# Fitting a minibinder to a bacterial transposase

A lone tyrosine stood out among the charged and aliphatic side chains of our site, offering both an aromatic ring and a hydroxyl. It belonged to a bacterial transposase, the target for a helical minibinder of 91 residues.

The target sequence: MSKYDKMLEINHKQSVEKIQRAKLAIQEMIEEEDKVTVPKLIQKTGLSRGFFYKNPEVRKAVDHALQLQAGMVDKRRKILDMAMDSRILQLEQQVAKLKRENETLRKENETMRKALNKRDLNLIKNF

The starting binder: STLEEKEAEYARLVEGFARDFYDILEMYEKGEISAEQLLKMLIGLKKDLEKTIKELEAEESSPKLEKLKKELEEIKRMTEEAIKEVEEKLS

Folding the sequences together gives this model.
């Protein structure tokens, strides 16, 4: 058995151990009624993000958990728009608030300007 | 073919990155993680996005892979904006 053959065997055994660790973490989260997400799995296991998405067994386990907890999800939708929806809404609300405040200030400024002009005209007429 | 398998792999990664971005923000909004942990997770996501984009650039070009690269770059831009916002909050 070559050194190369021994290294391949060790790498395979480590890969199997990583898969089992990921599956156990997924099962534990399901039992705890905790939403299964890859960021939580990375935090719990120390395994890489790529491992969870590229390894066929682990990816299938994650997909299965997502289906059990939340039903069918369209994986090819433009999730970018969904990920931004709450931020966009929050920012739109802030912009709307600032626009209302700006308009109020502009109206107050115009009212004061009109009042000053009227007062100036009255001073001239009373001479 | 190998190209079709690569295209499917990167399509899954794009979906995963987008989902992870949203999940990280949701964890913060629910109070499950601190702002400091939010920043750490976003920085980790950005590093993984950069690595994946570099790997994709080394692949044989196809129209579908170019579209997937652009989607990864968009997720990266969103992640960078979120990092800036969190850094301002923490400063």
């Amino acid at each position: 058995m070559s050194k190369y053959d021994k290294m391949l065997e060790i790498n395979h055994k480590q890969s199997v151990e990583k898969i089992q660790r990921a599956k156990l973490a997924i099962q534990e989260m399901i039992e705890e009624e905790d939403k299964v997400t890859v960021p939580k799995l990375i935090q719990k296991t120390g395994l890489s993000r790529g491992f969870f998405y590229k390894n066929p067994e682990v990816r299938k386990a994650v997909d299965h958990a997502l289906q059990l907890q939340a039903g069918m999800v369209d994986k090819r939708r433009k999730i970018l728009d969904m990920a931004m929806d709450s931020r966009i809404l929050q920012l739109e609300q802030q912009v709307a608030k600032l626009k209302r405040e700006n308009e109020t200030l502009r109206k107050e400024n115009e009212t004061m300007r009109k009042a000053l002009n009227k007062r100036d005209l009255n001073l001239i007429k009373n001479f | 073919s190998t190209l079709e398998e690569k295209e499917a792999e990167y399509a899954r990664l794009v979906e995963g990155f987008a989902r992870d971005f949203y999940d990280i923000l949701e964890m913060y909004e629910k109070g499950e993680i601190s702002a400091e942990q939010l920043l750490k997770m976003l920085i980790g996501l950005k590093k993984d996005l950069e690595k994946t984009i570099k790997e994709l650039e080394a692949e044989e070009s196809s129209p579908k892979l170019e579209k997937l690269k652009k989607e990864l770059e968009e997720i990266k831009r969103m992640t960078e904006e979120a990092i800036k916002e969190v850094e301002e909050k923490l400063s």

Every structure and binding outcome here was computed, and nothing was measured. Each candidate made one replacement in the best design so far, and only predicted improvements were carried forward.

## 1. Gln37 to Arg

Gln37 to Arg, in the binder's second helix, likely left binding on par with the starting design. It added a positive charge, but neither version could be placed reliably on the target, so we had no contacts to interpret.

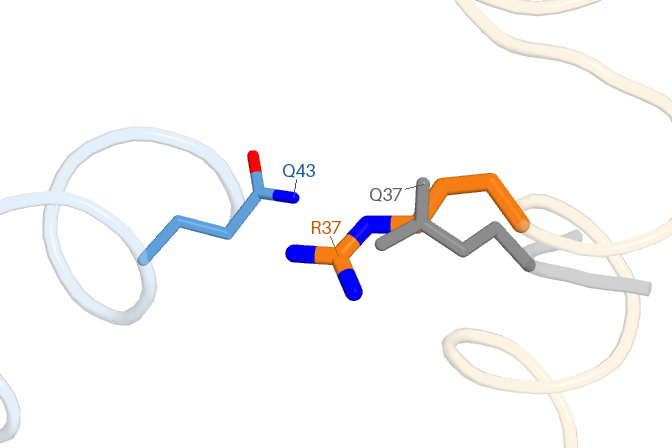
Gln37 to Arg beside target Gln43, with the old side chain gray, the new one orange and the target's residues blue. The close-ups each come from a single predicted structure, whose polar contacts are dashed; some don't hold up in repeat predictions, and the text doesn't count them.

## 2. Phe17 to Arg

With Phe17 to Arg, in the first helix, the target was predicted to be held more weakly. Trading an aromatic ring for a charge may have cost hydrophobic packing, though without a trustworthy pose that remained a guess.

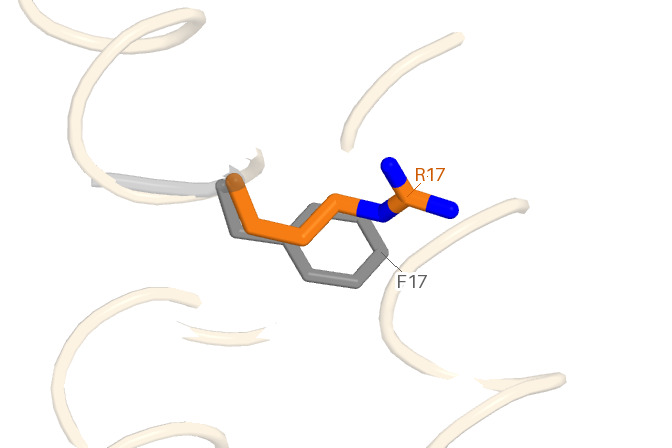
Phe17 to Arg, with the old binder laid onto the new pose and no target residue close enough to draw.

## 3. Glu15 to Ile

The Glu15 to Ile candidate was modelled to associate about as readily as the starting design. A branched hydrocarbon replaced an acid on the first helix, and the binder's placement stayed uncertain.

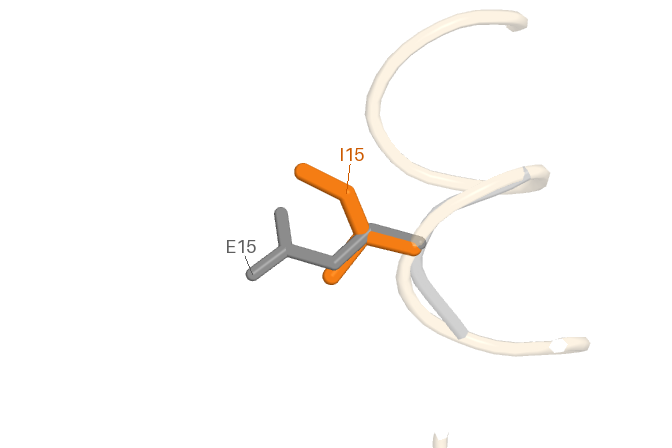
Glu15 to Ile, with the old binder overlaid on the new pose and no target residue within drawing range.

## 4. Glu26 to Gln

For Glu26 to Gln, also in the first helix, the prediction was weaker binding. The amide kept the side chain's size, so the missing charge may have mattered, but neither pose was dependable enough to say.

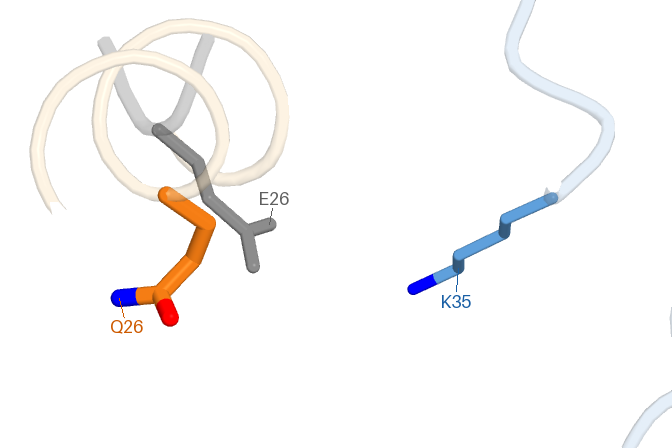
Glu26 to Gln, shown with target Lys35.

## 5. Thr52 to Glu

Thr52 to Glu, in the second helix, likely made a far better binder than the starting design. A well-defined pose emerged, with binder Glu52 forming a salt bridge to target Lys54. Glutamate offered both the reach and the charge that threonine lacked, which plausibly anchored the helix. This became the best design so far.

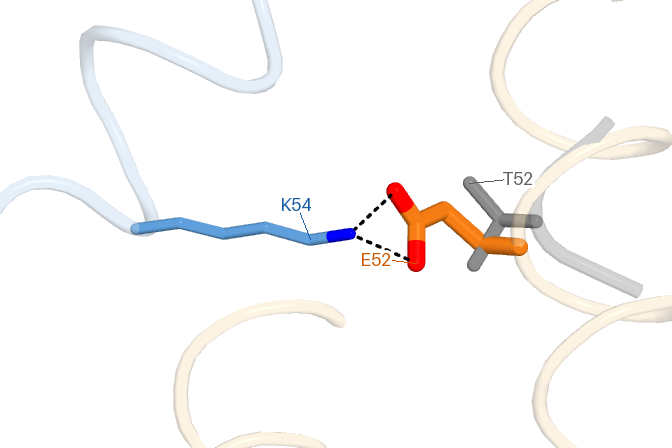
Thr52 to Glu, shown with target Lys54.

## 6. Gly16 to Gln

With Gly16 to Gln, in the first helix, the predicted hold on the target weakened. Glutamine kept glycine's backbone hydrogen bond to target Tyr53 and added packing against that residue. However, the pose shifted, and binder Leu13 came away from target Lys54. Perhaps there was too little room for a side chain.

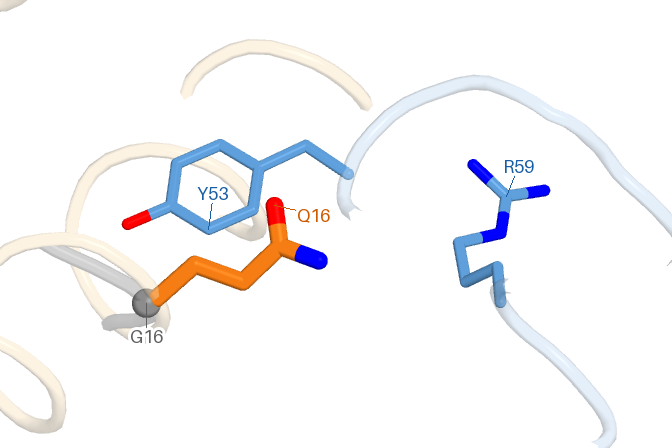
Gly16 to Gln near target Tyr53 and Arg59, with the old binder laid onto the new pose.

## 7. Glu9 to Gly

The Glu9 to Gly candidate was computed to associate far less readily than the best design so far. Glutamate had only grazed target Lys54, and glycine found no lasting partner, while binder Phe17 lost its packing against target Tyr53. So faint a contact hardly explained the drop; flexible glycine may also have loosened the first helix.

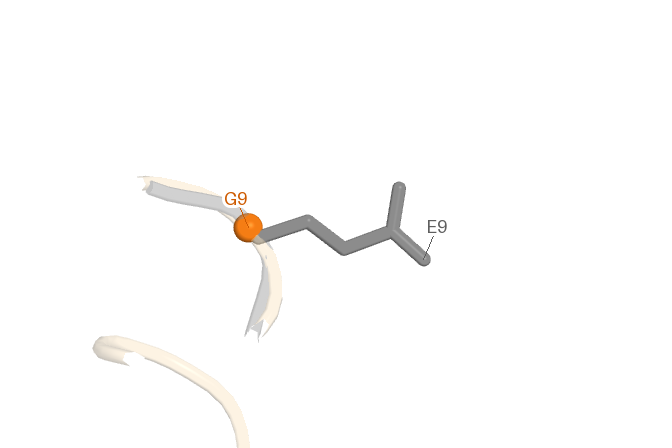
Glu9 to Gly, with the old binder overlaid on the new pose and no target residue near enough to show.

## 8. Arg19 to Gln

For Arg19 to Gln, in the first helix, expected binding was weaker. Arginine had brushed target Tyr53 and Leu66, whereas glutamine brushed Lys75 and Ile79. Binder Phe17 again came off target Tyr53, suggesting that the cost lay in disturbing a neighbour.

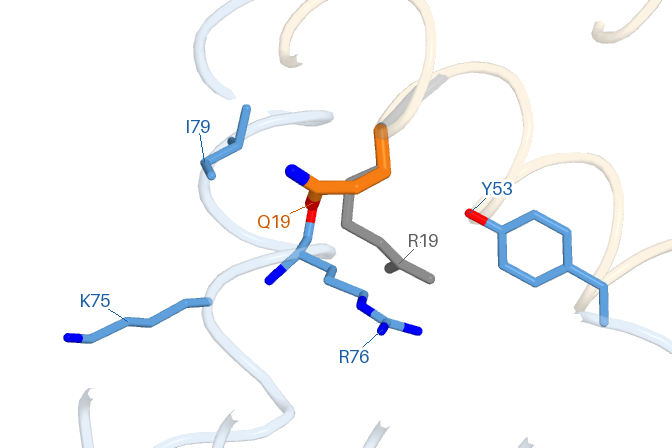
Arg19 to Gln with target Tyr53, Lys75, Arg76 and Ile79, the old binder laid onto the new pose.

## 9. Arg19 to Tyr

Arg19 to Tyr likely made a far poorer binder. In place of arginine's light contacts, tyrosine hydrogen-bonded to the backbone of target Arg76 and Arg77 and rested against Arg76 and Ile79. Binder Asp20 and Asp23 also gained packing against target Arg49 and Pro39, respectively. Yet binder Phe17 parted from target Tyr53, as it had with glutamine, and the new contacts apparently could not compensate.

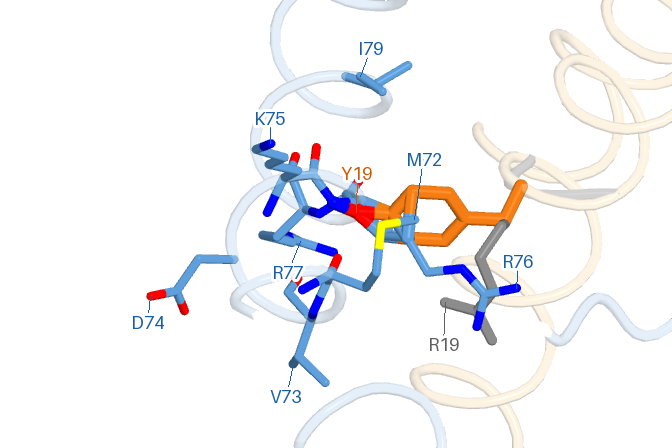
Arg19 to Tyr with target residues including Arg76, Arg77 and Ile79, the old binder laid onto the new pose.

## 10. Asp48 to Tyr

With Asp48 to Tyr, in the second helix, the target was predicted to be held far more weakly. Aspartate had lain against target Arg49 and formed a salt bridge with it. With a bulky, neutral ring there, the binder had no reliable placement, suggesting that the charge pair was an anchor.

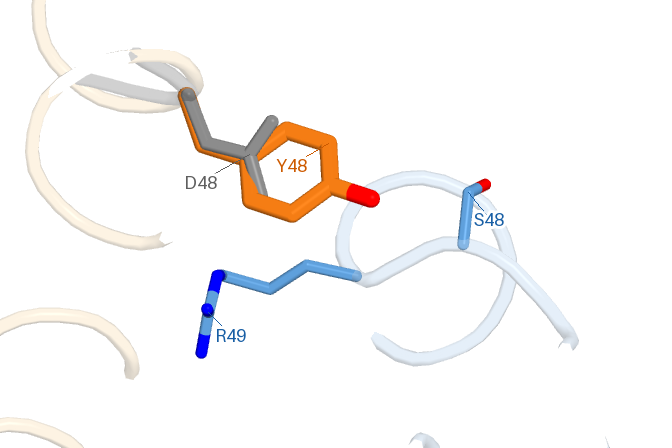
Asp48 to Tyr near target Ser48 and Arg49, with the candidate laid onto the earlier pose.

## 11. Glu52 to Asp

The Glu52 to Asp candidate was modelled to associate far less readily. Glutamate had bridged to target Lys54; aspartate kept the charge, but the pose became uncertain, as it had been with threonine. One methylene shorter, the acid probably could not reach the lysine comfortably.

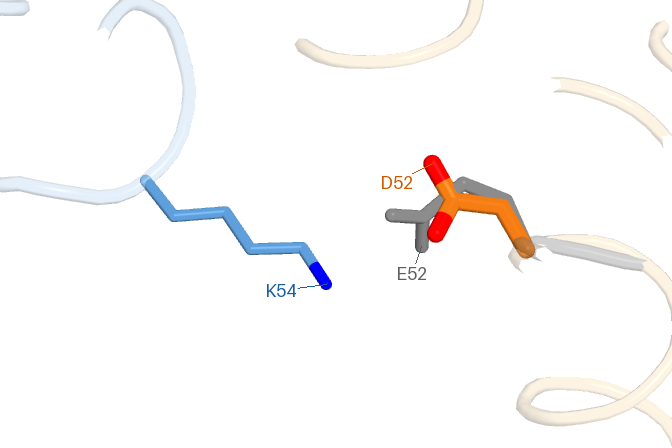
Glu52 to Asp near target Lys54, with the candidate laid onto the earlier pose.

## 12. Glu9 to Lys

For Glu9 to Lys, the prediction was weaker binding. The glancing contact with target Lys54 disappeared, the pose moved, and binder Phe17 left target Tyr53. Lysine suits helices, so its shared setback with glycine hinted that a negative charge was useful beside this basic patch.

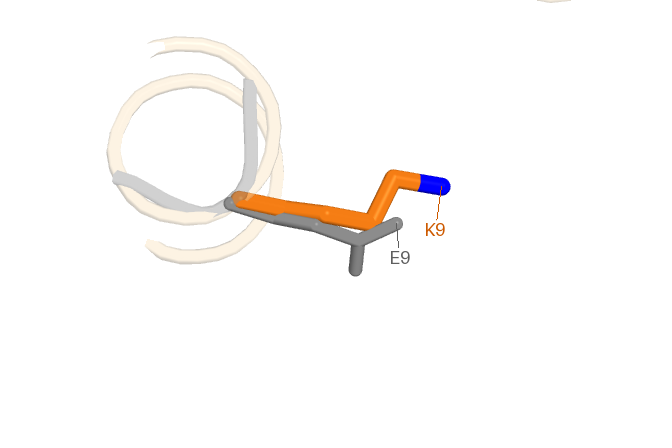
Glu9 to Lys, with the old binder overlaid on the new pose and no target residue close enough to draw.

## 13. Arg12 to Tyr

Arg12 to Tyr, in the first helix, likely made a better binder. Arginine had pressed against target Arg59, positive beside positive. Tyrosine nestled against target Tyr53, Arg59 and Asp63 and hydrogen-bonded to Asp63, while binder Glu9 gained a salt bridge with Arg59. Both relieved repulsion and added contacts may have helped. Tyr12 joined Glu52 in the best design so far.

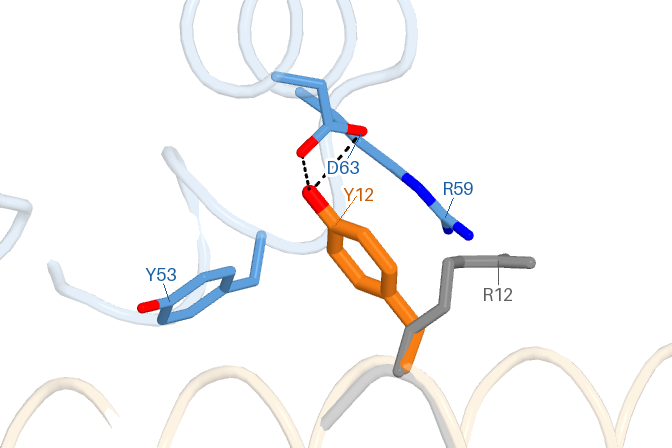
Arg12 to Tyr among target Tyr53, Arg59 and Asp63, with the old binder laid onto the new pose.

## 14. Asp23 to Met

With Asp23 to Met, in the first helix, the computed grip on the target was far weaker. Both side chains leaned on target Thr37, but only aspartate formed a salt bridge with target Lys35. Since the packing survived, charge seemed to be the important loss.

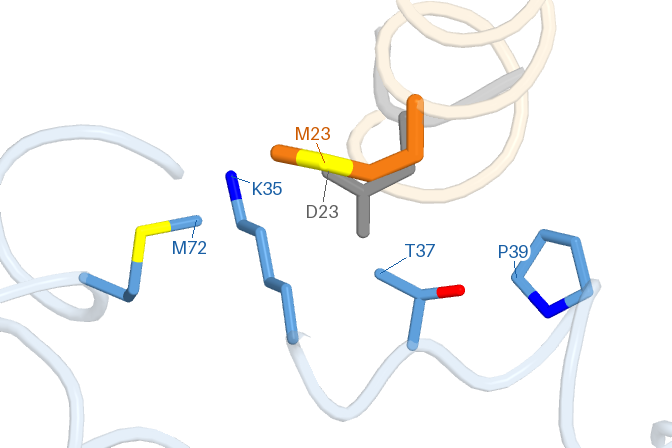
Asp23 to Met, shown with target Lys35, Thr37, Pro39 and Met72.

## 15. Val14 to Trp

The Val14 to Trp candidate was predicted to associate about as readily as the best design so far. Neither side chain engaged the target consistently from this first-helix position, so the large ring apparently had little to offer. Valine stayed.

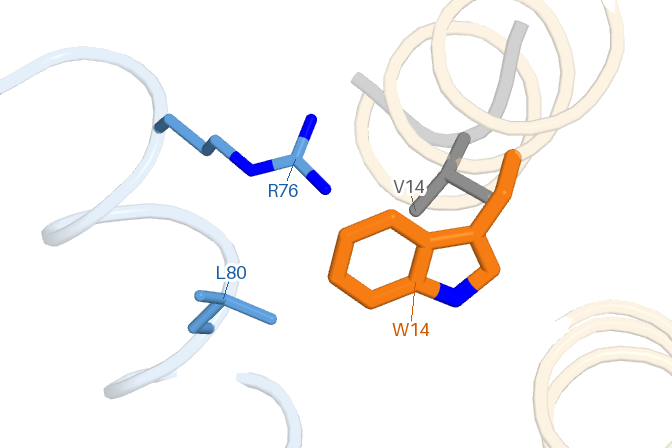
Val14 to Trp, shown with target Arg76 and Leu80.

## 16. Arg19 to Glu

For Arg19 to Glu, modelled binding was weaker. Arginine by now rested against target Leu66. Glutamate instead lay against target Arg76 in a salt bridge, while binder Glu9 lost its bridge to target Arg59. Like glutamine and tyrosine, it engaged the target between Lys75 and Ile79, seemingly at the expense of a contact elsewhere on the binder's first helix.

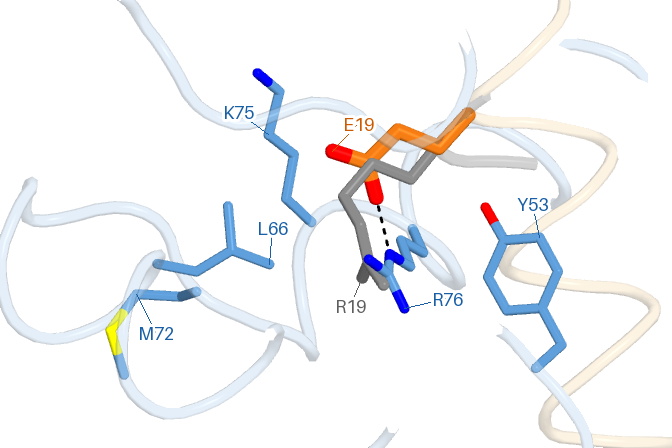
Arg19 to Glu, shown with target Tyr53, Leu66, Met72, Lys75 and Arg76.

## 17. Asp48 to Leu

Asp48 to Leu likely made a far poorer binder. The acid that had paired with target Arg49 was gone, and no dependable pose remained. Leucine is much nearer aspartate's size than tyrosine is, so lost charge explained the two results better than bulk did.

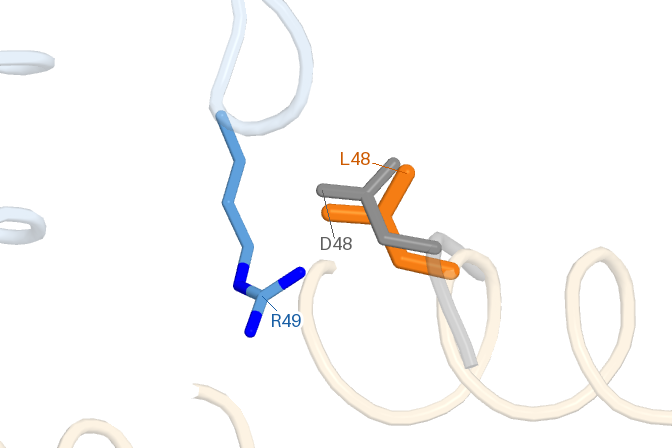
Asp48 to Leu, shown with target Arg49.

## 18. Ala18 to Leu

With Ala18 to Leu, in the first helix, the target was expected to be held more weakly. Alanine had made no persistent contact, whereas leucine packed against target Arg76 and Leu80. That added packing did not explain the decline.

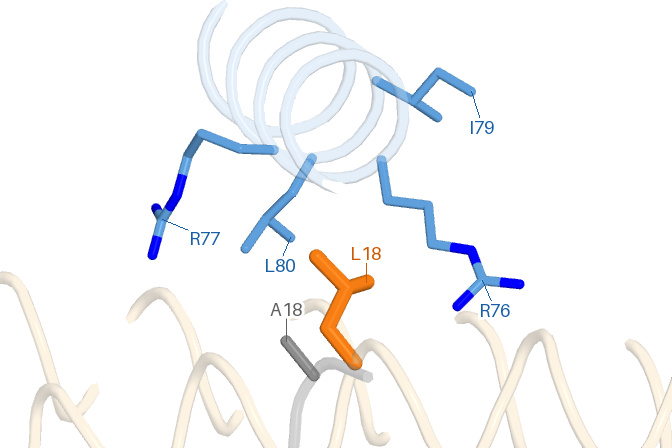
Ala18 to Leu, shown with target Arg76, Arg77, Ile79 and Leu80.

## 19. Lys70 to Glu

The Lys70 to Glu candidate was computed to associate about as readily as the best design so far. Lysine, on the third helix, had no regular target partner, and glutamate only skimmed target Met84. The position seemed too peripheral for charge to matter, and lysine stayed.

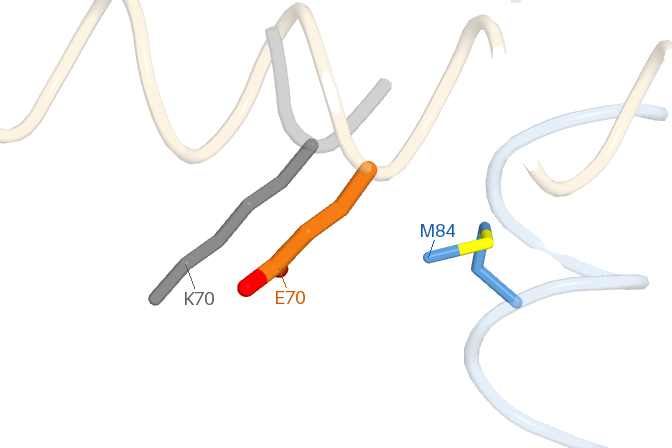
Lys70 to Glu, shown with target Met84.

## What the target wanted

The best design overall carried Thr52 to Glu and Arg12 to Tyr. It had a confidently modelled interface and was predicted to bind far better than the start.

Its sequence: STLEEKEAEYAYLVEGFARDFYDILEMYEKGEISAEQLLKMLIGLKKDLEKEIKELEAEESSPKLEKLKKELEEIKRMTEEAIKEVEEKLS

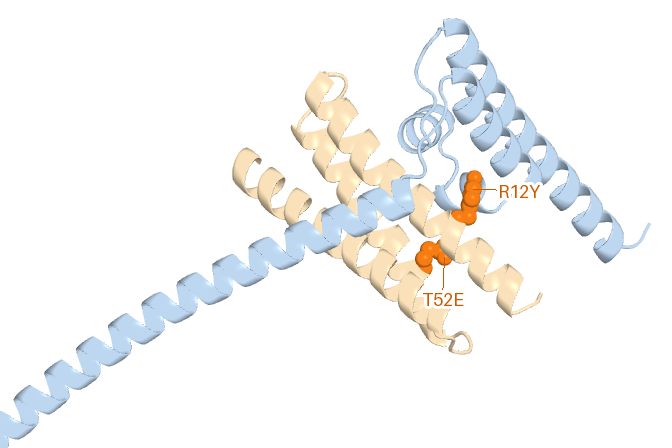
The whole final complex, with the target pale blue, the binder pale orange and the side chains that differ from the start as orange spheres.

So what did the predictions favor? First, they favored acids facing the target's basic residues: binder Asp48 at target Arg49, Asp23 at Lys35, Glu9 at Arg59, and Glu52, with glutamate's full reach, at Lys54. In the final model, binder Asp20, Glu26 and Glu55 added bridges to target Arg49, Lys35 and Lys54, respectively.

Second, they favored a close fit around our opening tyrosine, target Tyr53. The binder supplied aromatic rings at Tyr12 and Phe17, hydrophobic packing from Leu13, and a tiny Gly16 whose backbone made a hydrogen bond.

Finally, they argued against removing the anchoring acids, facing target Arg59 with a positive charge, enlarging binder Gly16 or Ala18, or replacing binder Arg19. New contacts around target Arg76 never brought a predicted gain. The favored binder kept its charges paired and its first helix snug against the target's Tyr53.